# A minibinder on the helix and strand surface of RadC

On the DNA repair protein RadC from Sphingopyxis, a helical stretch rich in nonpolar side chains lies beside a strand whose backbone is open to hydrogen bonding. A 65-residue minibinder covers this surface with its second and third helices and the loop between them. All structures and binding effects described here are computed predictions, not experimental measurements.

Target sequence: MILLEPIDKLPRAAGAAGFVSRDAEDAIARHLLRPMLFADREIALLAGFDAYGRLAGLESAAGDTTGRCVITPSCWNRLLGQRVATVLMAHNHPSGIARPSDADLRCTQEAGQFLRLLGIDLSDHLIFVESGHFSFRGAGLI

Starting binder sequence: MKTQAELMLEFMKEHYPDNHEAFAKRIKYVSDDPETLRKFAANFMKAQIPGADPEDIFRYVEERR

Here is the predicted structure of the unmutated complex.
């Protein structure tokens, strides 16, 4: 008898690793990023910060972001003005599941590689849900 | 003479008083770059104020500079 392996063996720490509860979120997540996110649909944000930690560039894209990395050269040109020293990526999952998709993983890696060539730090990628957010840096993925 | 951020705060207090405090708390994190301020205000209004048109805050600022 050939026994089929169940597909429901997910790591128990996967949701805990890199996840920040809503009440533990820092000021940038709580006060700057969340107010720009939609409650009922996805929006992606690229936030550029100057050397003083203030928002100095912003690009956003609403709609379906699954399966696609859509950061174009013109988007980078608009975002990366003279004052941007670091970039933070953010988007939300209205589903309530903060886990990154394969597309999220790939897009983050590609953005980080590109920014590194320019001497610009990719500080994190945050995936927001109502209860908190997943941090790529907190999970060791960047 | 009032800055762009100060004019945006006046607009919010006058036209969207229920959102004024929240907007004021958040605009502190934004640099003085005019385009960045416009994008922040537009994104805030779209996400937080149903039916609001960001062109209204842009026009308010333009008329008073």
């Amino acid at each position: 008898m050939i026994l089929l392996e169940p597909i429901d063996k997910l790591p128990r720490a996967a949701g805990a690793a890199g996840f920040v509860s809503r009440d533990a979120e820092d000021a940038i997540a709580r006060h700057l990023l969340r107010p720009m996110l939609f409650a009922d649909r996805e929006i992606a944000l690229l936030a550029g910060f100057d050397a003083y930690g203030r928002l100095a560039g912003l690009e956003s894209a609403a709609g379906d972001t699954t399966g696609r990395c859509v950061i174009t050269p013109s988007c980078w040109n608009r975002l990366l003005g003279q004052r941007v020293a670091t970039v933070l990526m953010a988007h939300n999952h209205p589903s309530g599941i903060a886990r990154p998709s394969d597309a999220d993983l790939r897009c983050t890696q590609e953005a980080g590689q590109f920014l590194r060539l320019l001497g610009i730090d990719l500080s994190d990628h945050l995936i927001f849900v109502e209860s908190g957010h997943f941090s790529f840096r907190g999970a060791g993925l960047i | 003479m009032k800055t762009q951020a100060e004019l945006m705060l006046e607009f919010m207090k006058e036209h969207y008083p229920d959102n004024h405090e929240a907007f004021a708390k958040r605009i502190k994190y934004v640099s003085d770059d005019p385009e960045t301020l416009r994008k922040f205000a537009a994104n805030f209004m779209k996400a937080q104020i149903p039916g609001a048109d960001p062109e209204d805050i842009f026009r308010y600022v333009e008329e008073r500079r």

Each candidate is made from the template, the best design so far, and compared with it. Mutations carry forward only when a candidate becomes the new template.

## The periphery and the two contact helices

Arg64Asn changes a residue in the binder's fourth helix that has no steady contact with RadC. The variant shows better predicted binding and becomes the template. Asn64 makes no steady contact either, although binder Thr36 gains a hydrogen bond to the backbone of target Gly57. The contacts do not explain how the mutation brings this about.

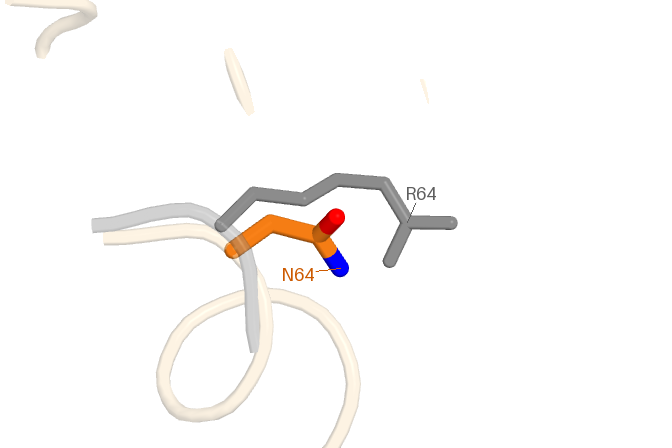
Arg64Asn, with the old side chain gray and the new one orange; target residues, blue in close-ups, are too distant to appear here. These views use one predicted model apiece and draw its polar contacts as dashes; the text counts only contacts that most of the models share.

Ala47Gln+Gln48Tyr alters the third helix, where Ala47 rests against target Met36 and Phe38, and Gln48 lies on target Pro35 and hydrogen-bonds to its backbone. The modelled interaction loses much of its strength against the template. No reliable bound arrangement emerges. The larger side chains may crowd this patch, but their effects cannot be separated.

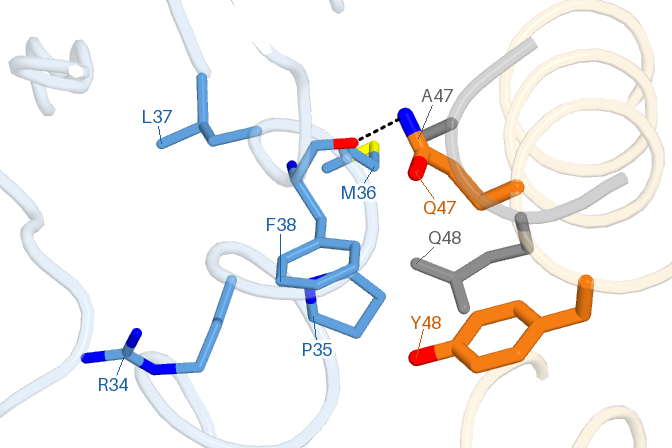
Ala47Gln+Gln48Tyr beside target Pro35, Met36 and Phe38.

Ser31Glu replaces a binder loop residue that touches target Ala56 and hydrogen-bonds to the backbone of target Leu55 through both its backbone and its side chain. According to the structural model, the mutation greatly decreases binding. The binder cannot be placed with confidence, perhaps because a long, negative side chain is unwelcome near target Asp50.

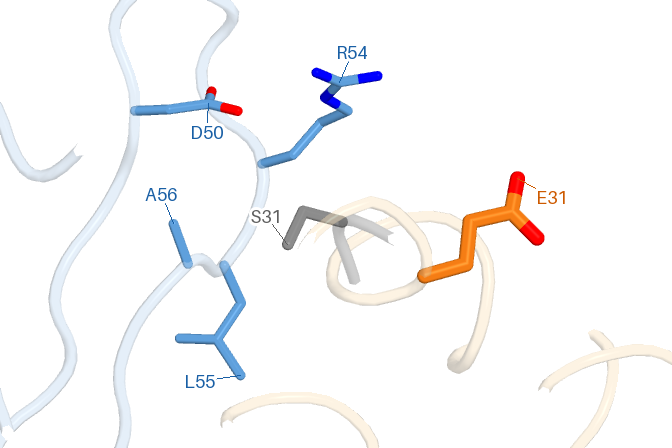
Ser31Glu laid onto the template's pose, with target Asp50, Leu55 and Ala56.

Asn43His changes a third-helix residue that leans on target Met36 and hydrogen-bonds to target Ser60. With histidine in place, predicted binding falls sharply. The ring touches target Met36 and Leu58 but makes no bond to Ser60, and binder Tyr29, Thr36 and Ala47 also lose contacts. A rigid ring probably cannot present its polar atoms in the direction that bond requires.

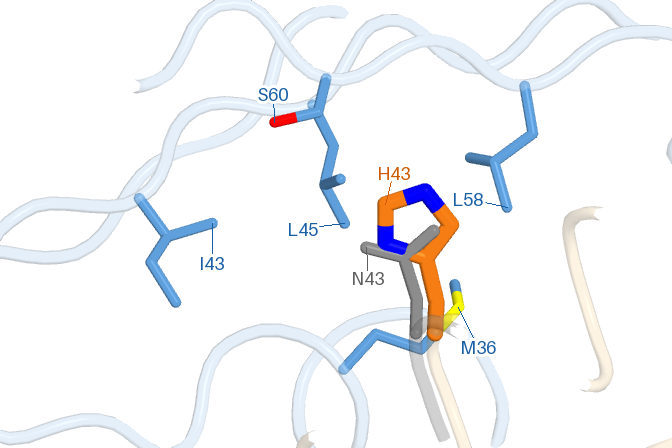
Asn43His among target Met36, Leu58 and Ser60.

Arg26Met, in the second helix, removes a side chain that lies against target His31 and Pro35 and hydrogen-bonds to the His31 backbone. This candidate is predicted to underperform the template by a wide margin. It has no dependable docking position. Methionine keeps much of arginine's length without its hydrogen-bond donors, which may leave bulk with little to compensate for it.

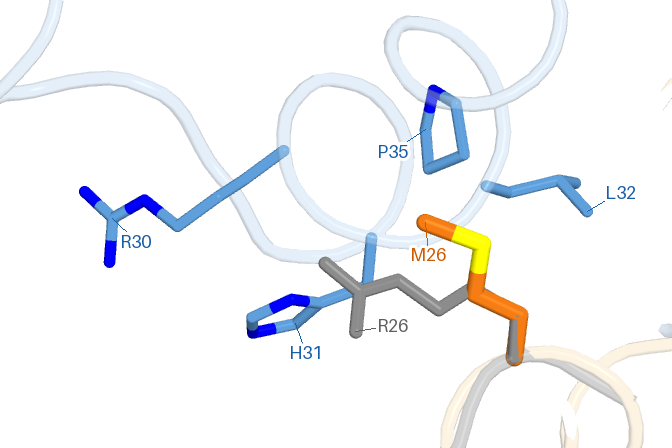
Arg26Met laid onto the template's pose, with target His31, Leu32 and Pro35.

Tyr29Asn replaces a second-helix residue that spreads across target Ala27, Ile28, His31 and Leu32 while pairing its backbone with that of target Leu55. Should the binder carry this mutation, its affinity is expected to fall steeply. Its placement becomes uncertain, probably because small, polar asparagine cannot cover the surface that an aromatic ring buries.

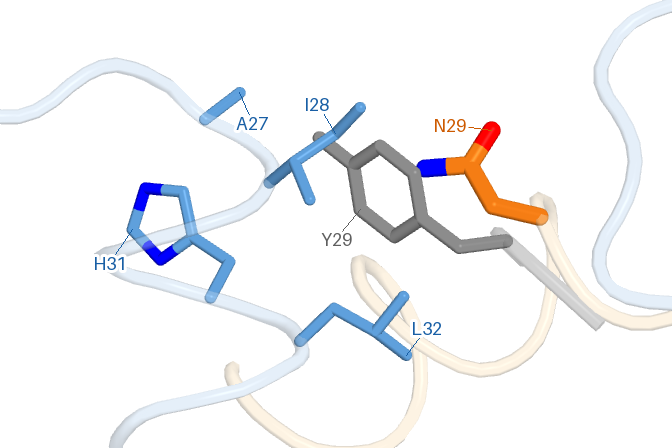
Tyr29Asn facing target Ala27, Ile28, His31 and Leu32.

Arg26Gly+Asn43Lys+Ala47Gly spans both helices. Arg26 contacts target His31 and Pro35, Asn43 contacts target Met36 and Ser60, and Ala47 contacts target Met36 and Phe38. The variant shows better computed binding, and all three mutations enter the template. Lys43 keeps the Met36 contact and Ser60 bond and reaches target Leu45. Gly26 only grazes target His31 and Leu32, as Gly47 does Pro35 and Phe38.

Elsewhere, binder Lys39 no longer sits near the like charge of target Arg78, while Tyr29 loses target His31 and Thr36 loses its bond to target Gly57. Less bulk may let the helices settle more comfortably, but no single mutation can take the credit.

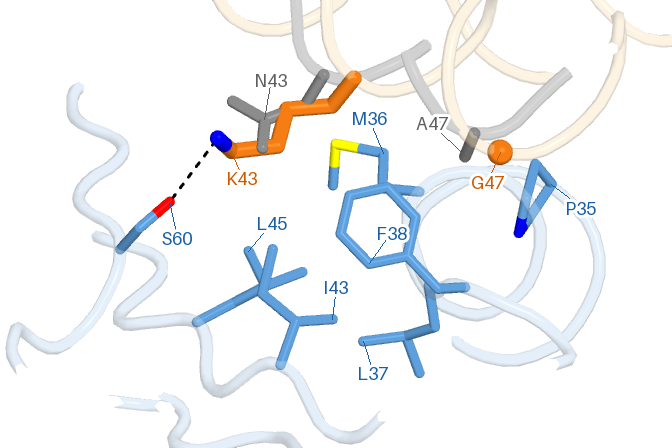
Asn43Lys and Ala47Gly with target Met36, Phe38, Leu45 and Ser60.

## The strand edge and the patch around target Pro35

Lys39Tyr+Gln48Trp changes two third-helix residues. Lys39 touches target Leu58, hydrogen-bonds to its backbone and forms a salt bridge with target Glu59, while Gln48 holds target Pro35. The predicted interaction is far weaker than the template's. Tyr39 still touches Leu58 and bonds to the backbone of target Ser60, and Trp48 keeps the Pro35 contacts and adds target Phe38. However, the salt bridge disappears, and binder Val30 and Lys43 lose target Leu55 and Leu45, respectively. These losses may outweigh the added aromatic surface.

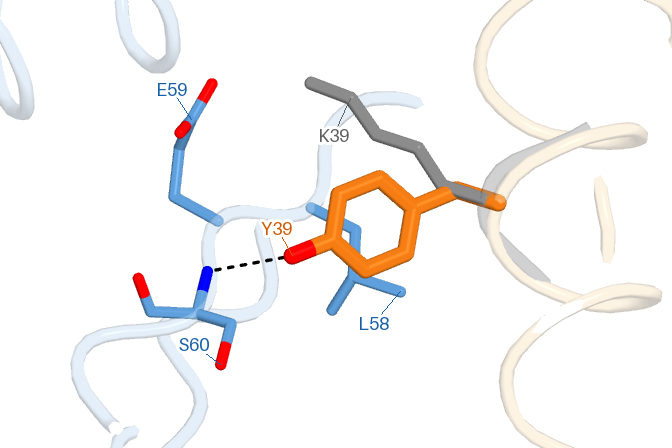
Lys39Tyr beside target Leu58, Glu59 and Ser60.

Val30Asp changes the binder loop residue that sits against target Leu55. In the structural model, it strongly decreases binding. No convincing complex forms. The likely cost is stripping water from a carboxylate next to a leucine that offers it no polar side-chain partner.

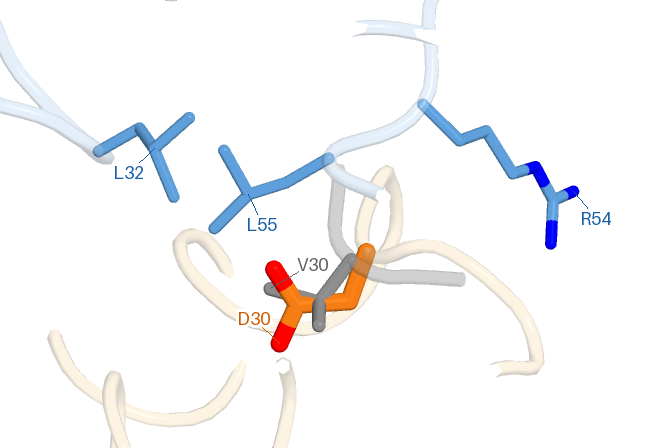
Val30Asp laid onto the template's pose, with target Leu32, Arg54 and Leu55.

Gly47Ala restores a methyl group where glycine brushes target Pro35 and Phe38. With alanine in place, predicted binding falls a long way. The binder docks differently, with Ala47 against target Leu118, outside the original site. Alanine fits in the starting design, so any crowding here probably depends on the accompanying Gly26 and Lys43.

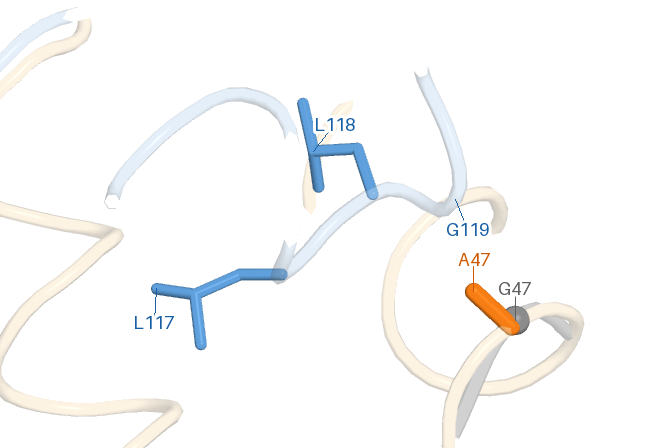
Gly47Ala with the old binder laid onto the new pose, near target Leu117, Leu118 and Gly119.

Tyr29Gln+Val30Gly+Lys46Met replaces the tyrosine on target Ala27, Ile28 and Leu32, the valine on target Leu55 and a third-helix lysine on target Phe38. The candidate is computed to underperform the template badly. Its position on RadC is unresolved. Lost nonpolar packing at binder positions 29 and 30 would fit the earlier single mutations, though Met46 may contribute.

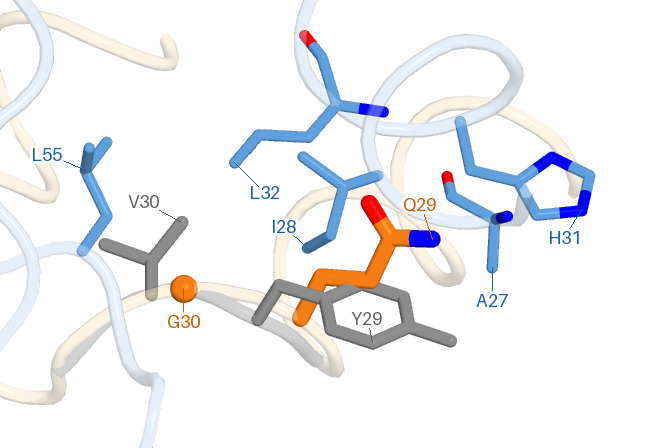
Tyr29Gln and Val30Gly laid onto the template's pose, with target Ala27, Ile28, Leu32 and Leu55.

Gly26Ile+Val30Leu enlarges a residue that skims target His31 and Leu32 and another that meets target Leu55. Should the binder carry both, its predicted affinity drops severely. No trustworthy placement results. Both new side chains are hydrophobic, which suggests that shape and available room matter as much as nonpolar character.

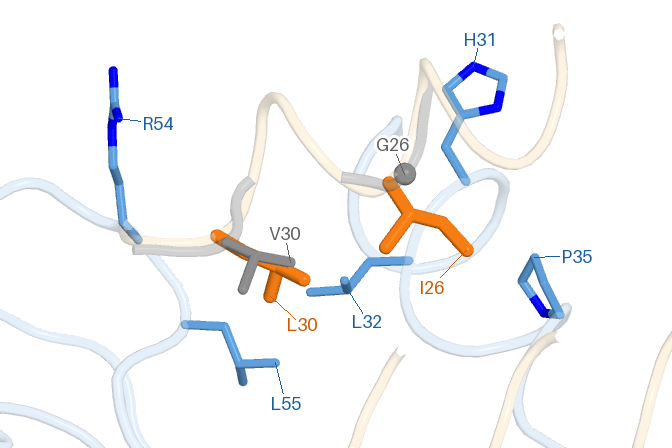
Gly26Ile+Val30Leu laid onto the template's pose, with target His31, Leu32 and Leu55.

## The binder loop beside target Leu55

Ser31Asn exchanges the serine whose backbone and hydroxyl both bond to the backbone of target Leu55. The variant shows essentially unchanged predicted binding, so the template keeps serine. Asn31 preserves the backbone pairing and loses the side-chain bond, but rests against target Leu55 and Ala56, which may compensate.

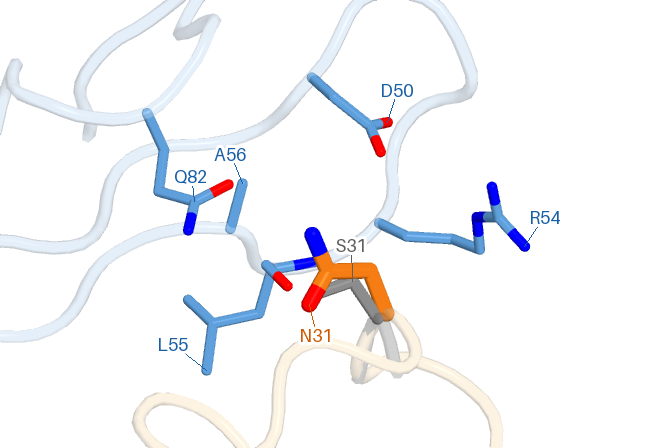
Ser31Asn near target Arg54, Leu55 and Ala56.

Ser31Thr adds a methyl group to that same serine beside target Leu55. The modelled interaction keeps about the strength of the template, and the mutation is not adopted. Thr31 retains both kinds of hydrogen bond and touches target Arg54, Leu55 and Ala56. Extra packing here apparently adds little.

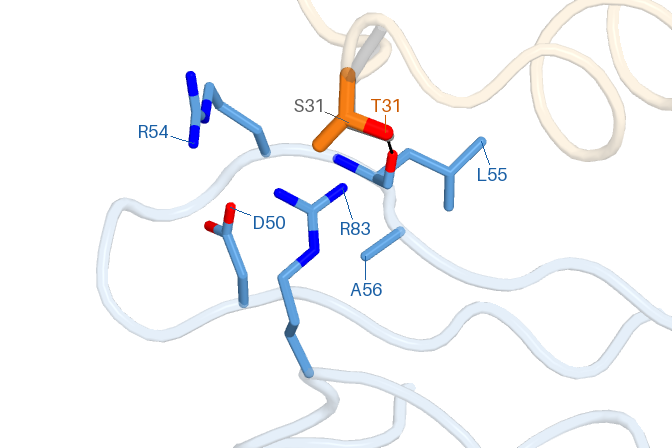
Ser31Thr near target Arg54, Leu55 and Ala56.

## The helix faces and their margins

Gly26Ala+Lys43Asn changes the glycine lightly touching target His31 and Leu32 and the lysine contacting target Met36, Leu45 and Ser60. According to the structural model, the pair increases binding, and this candidate becomes the template. Ala26 sits against Leu32, while Asn43 touches target Met36 and Leu58 and keeps the Ser60 bond.

The gain comes despite binder Lys39 losing its bond to the Leu58 backbone and again approaching target Arg78, and binder Phe40 leaving Met36. Alanine may fill a small gap and steady its helix better than glycine, but neither mutation is tested alone.

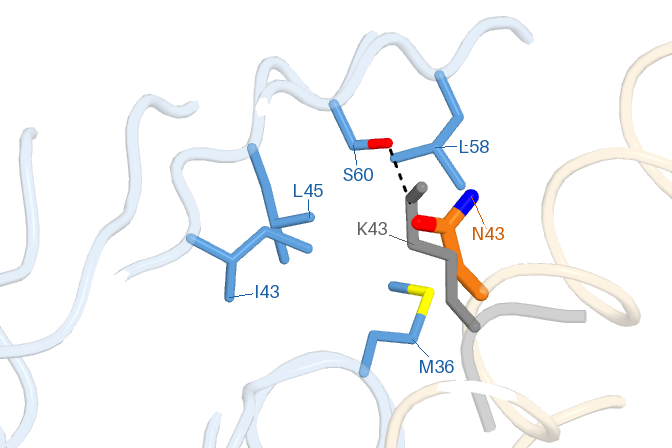
Lys43Asn among target Met36, Leu45, Leu58 and Ser60.

Ala26Ile+Gly47Phe+Gln48Leu replaces the alanine on target Leu32, the glycine skirting target Pro35, Leu37 and Phe38, and the glutamine bonded to Pro35. With these in place, computed binding falls heavily. The model finds no well-defined complex. Crowding at binder positions 26 and 47 is plausible, and leucine cannot supply glutamine's side-chain hydrogen bond.

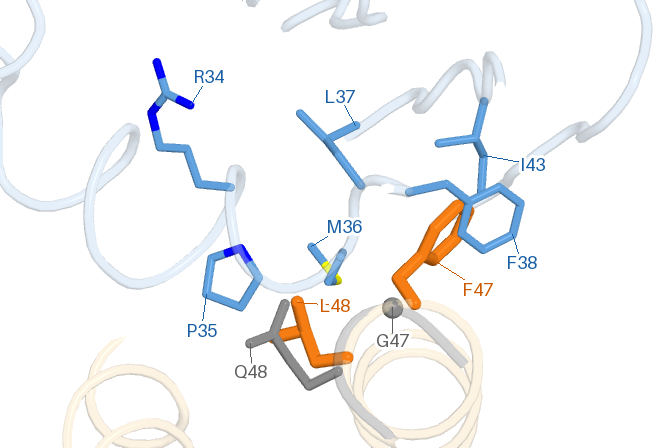
Gly47Phe and Gln48Leu laid onto the template's pose, with target Pro35, Leu37 and Phe38.

Phe40Ile+Asn43Leu+Gln48Arg remodels the third helix, where Phe40 meets target Leu32, Asn43 meets target Met36, Leu58 and Ser60, and Gln48 meets target Pro35. The candidate is predicted to perform far below the template. It moves to another surface, with Ile40 on target Phe114 and Leu118, Leu43 on target Leu80 and Arg48 on target Leu117. Losing directional hydrogen bonds may help make this face less selective about where it sits.

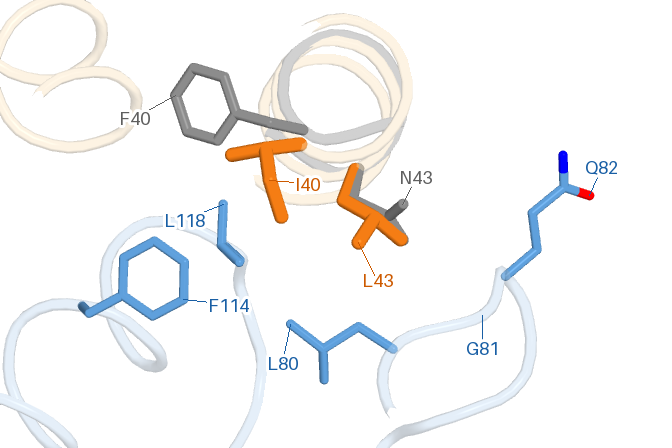
Phe40Ile and Asn43Leu with the old binder laid onto the new pose, near target Leu80, Phe114 and Leu118.

Lys25Leu+Phe40Ile changes the second-helix lysine lying on target His31 and the phenylalanine on target Leu32. Should the binder carry this pair, its affinity is expected to fall greatly. Its bound arrangement is uncertain. Isoleucine may lack the ring's reach, though the effect of Leu25 cannot be separated out.

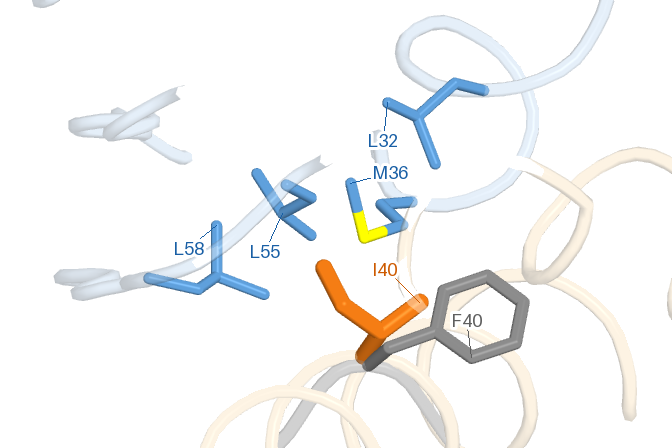
Phe40Ile laid onto the template's pose, with target Leu32, Met36, Leu55 and Leu58.

Asn19His+Ser31Ala alters a second-helix residue with no steady target contact and the loop serine bonded to target Leu55. The variant shows about the same predicted binding and is not carried forward. His19 also lacks a steady partner, Ala31 keeps the backbone pairing and touches target Ala56, and binder Asp33 gains a salt bridge with target Arg83. The serine hydroxyl seems dispensable, although that bridge may offset its loss.

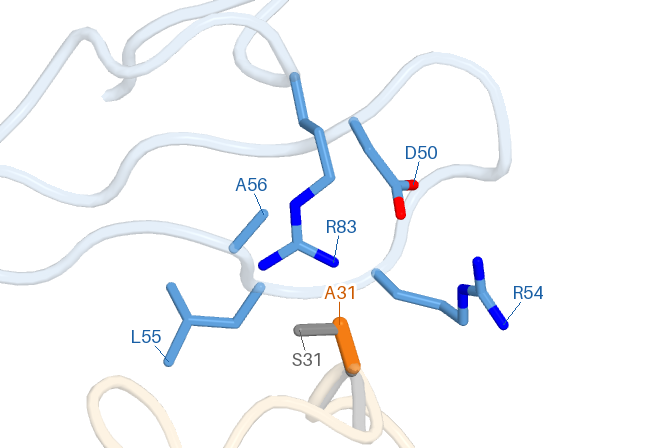
Ser31Ala near target Leu55, Ala56 and Arg83.

## The interface as a whole

The best design overall is the template produced by Gly26Ala+Lys43Asn. It differs from the start by Arg26Ala+Ala47Gly+Arg64Asn and is predicted to bind far better, with a confidently modelled interface.

Final binder sequence: MKTQAELMLEFMKEHYPDNHEAFAKAIKYVSDDPETLRKFAANFMKGQIPGADPEDIFRYVEENR

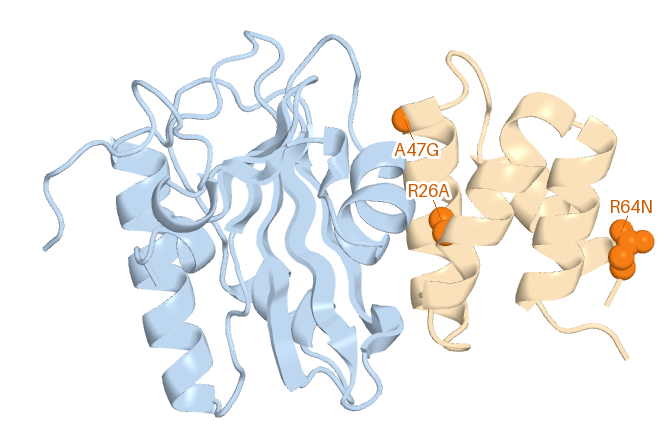
The final complex, with the target pale blue, the binder pale orange and side chains that differ from the start as orange spheres.

The predictions favor a binder that combines nonpolar packing with backbone pairing. Aromatic Tyr29 covers target Ala27 and Ile28, compact Val30 meets target Leu55, and Phe40 meets target Leu32, although the evidence for Phe40 comes only from combined mutations. Binder positions 29 and 31 pair with the Leu55 backbone, and position 31 accepts several small, neutral side chains.

Along the third helix, the favored designs keep a polar residue at position 43 that can bond to target Ser60. They also retain Lys39 for target Glu59 and Gln48 for the backbone of target Pro35, though neither is varied alone. The best candidates have small residues at binder positions 26 and 47, with alanine and glycine, respectively, in the top design.

The predictions argue against acidic residues at binder positions 30 and 31, smaller polar replacements for Tyr29, large hydrophobic residues at 26, added bulk at 47, and side chains at 43 that give up the bond to target Ser60.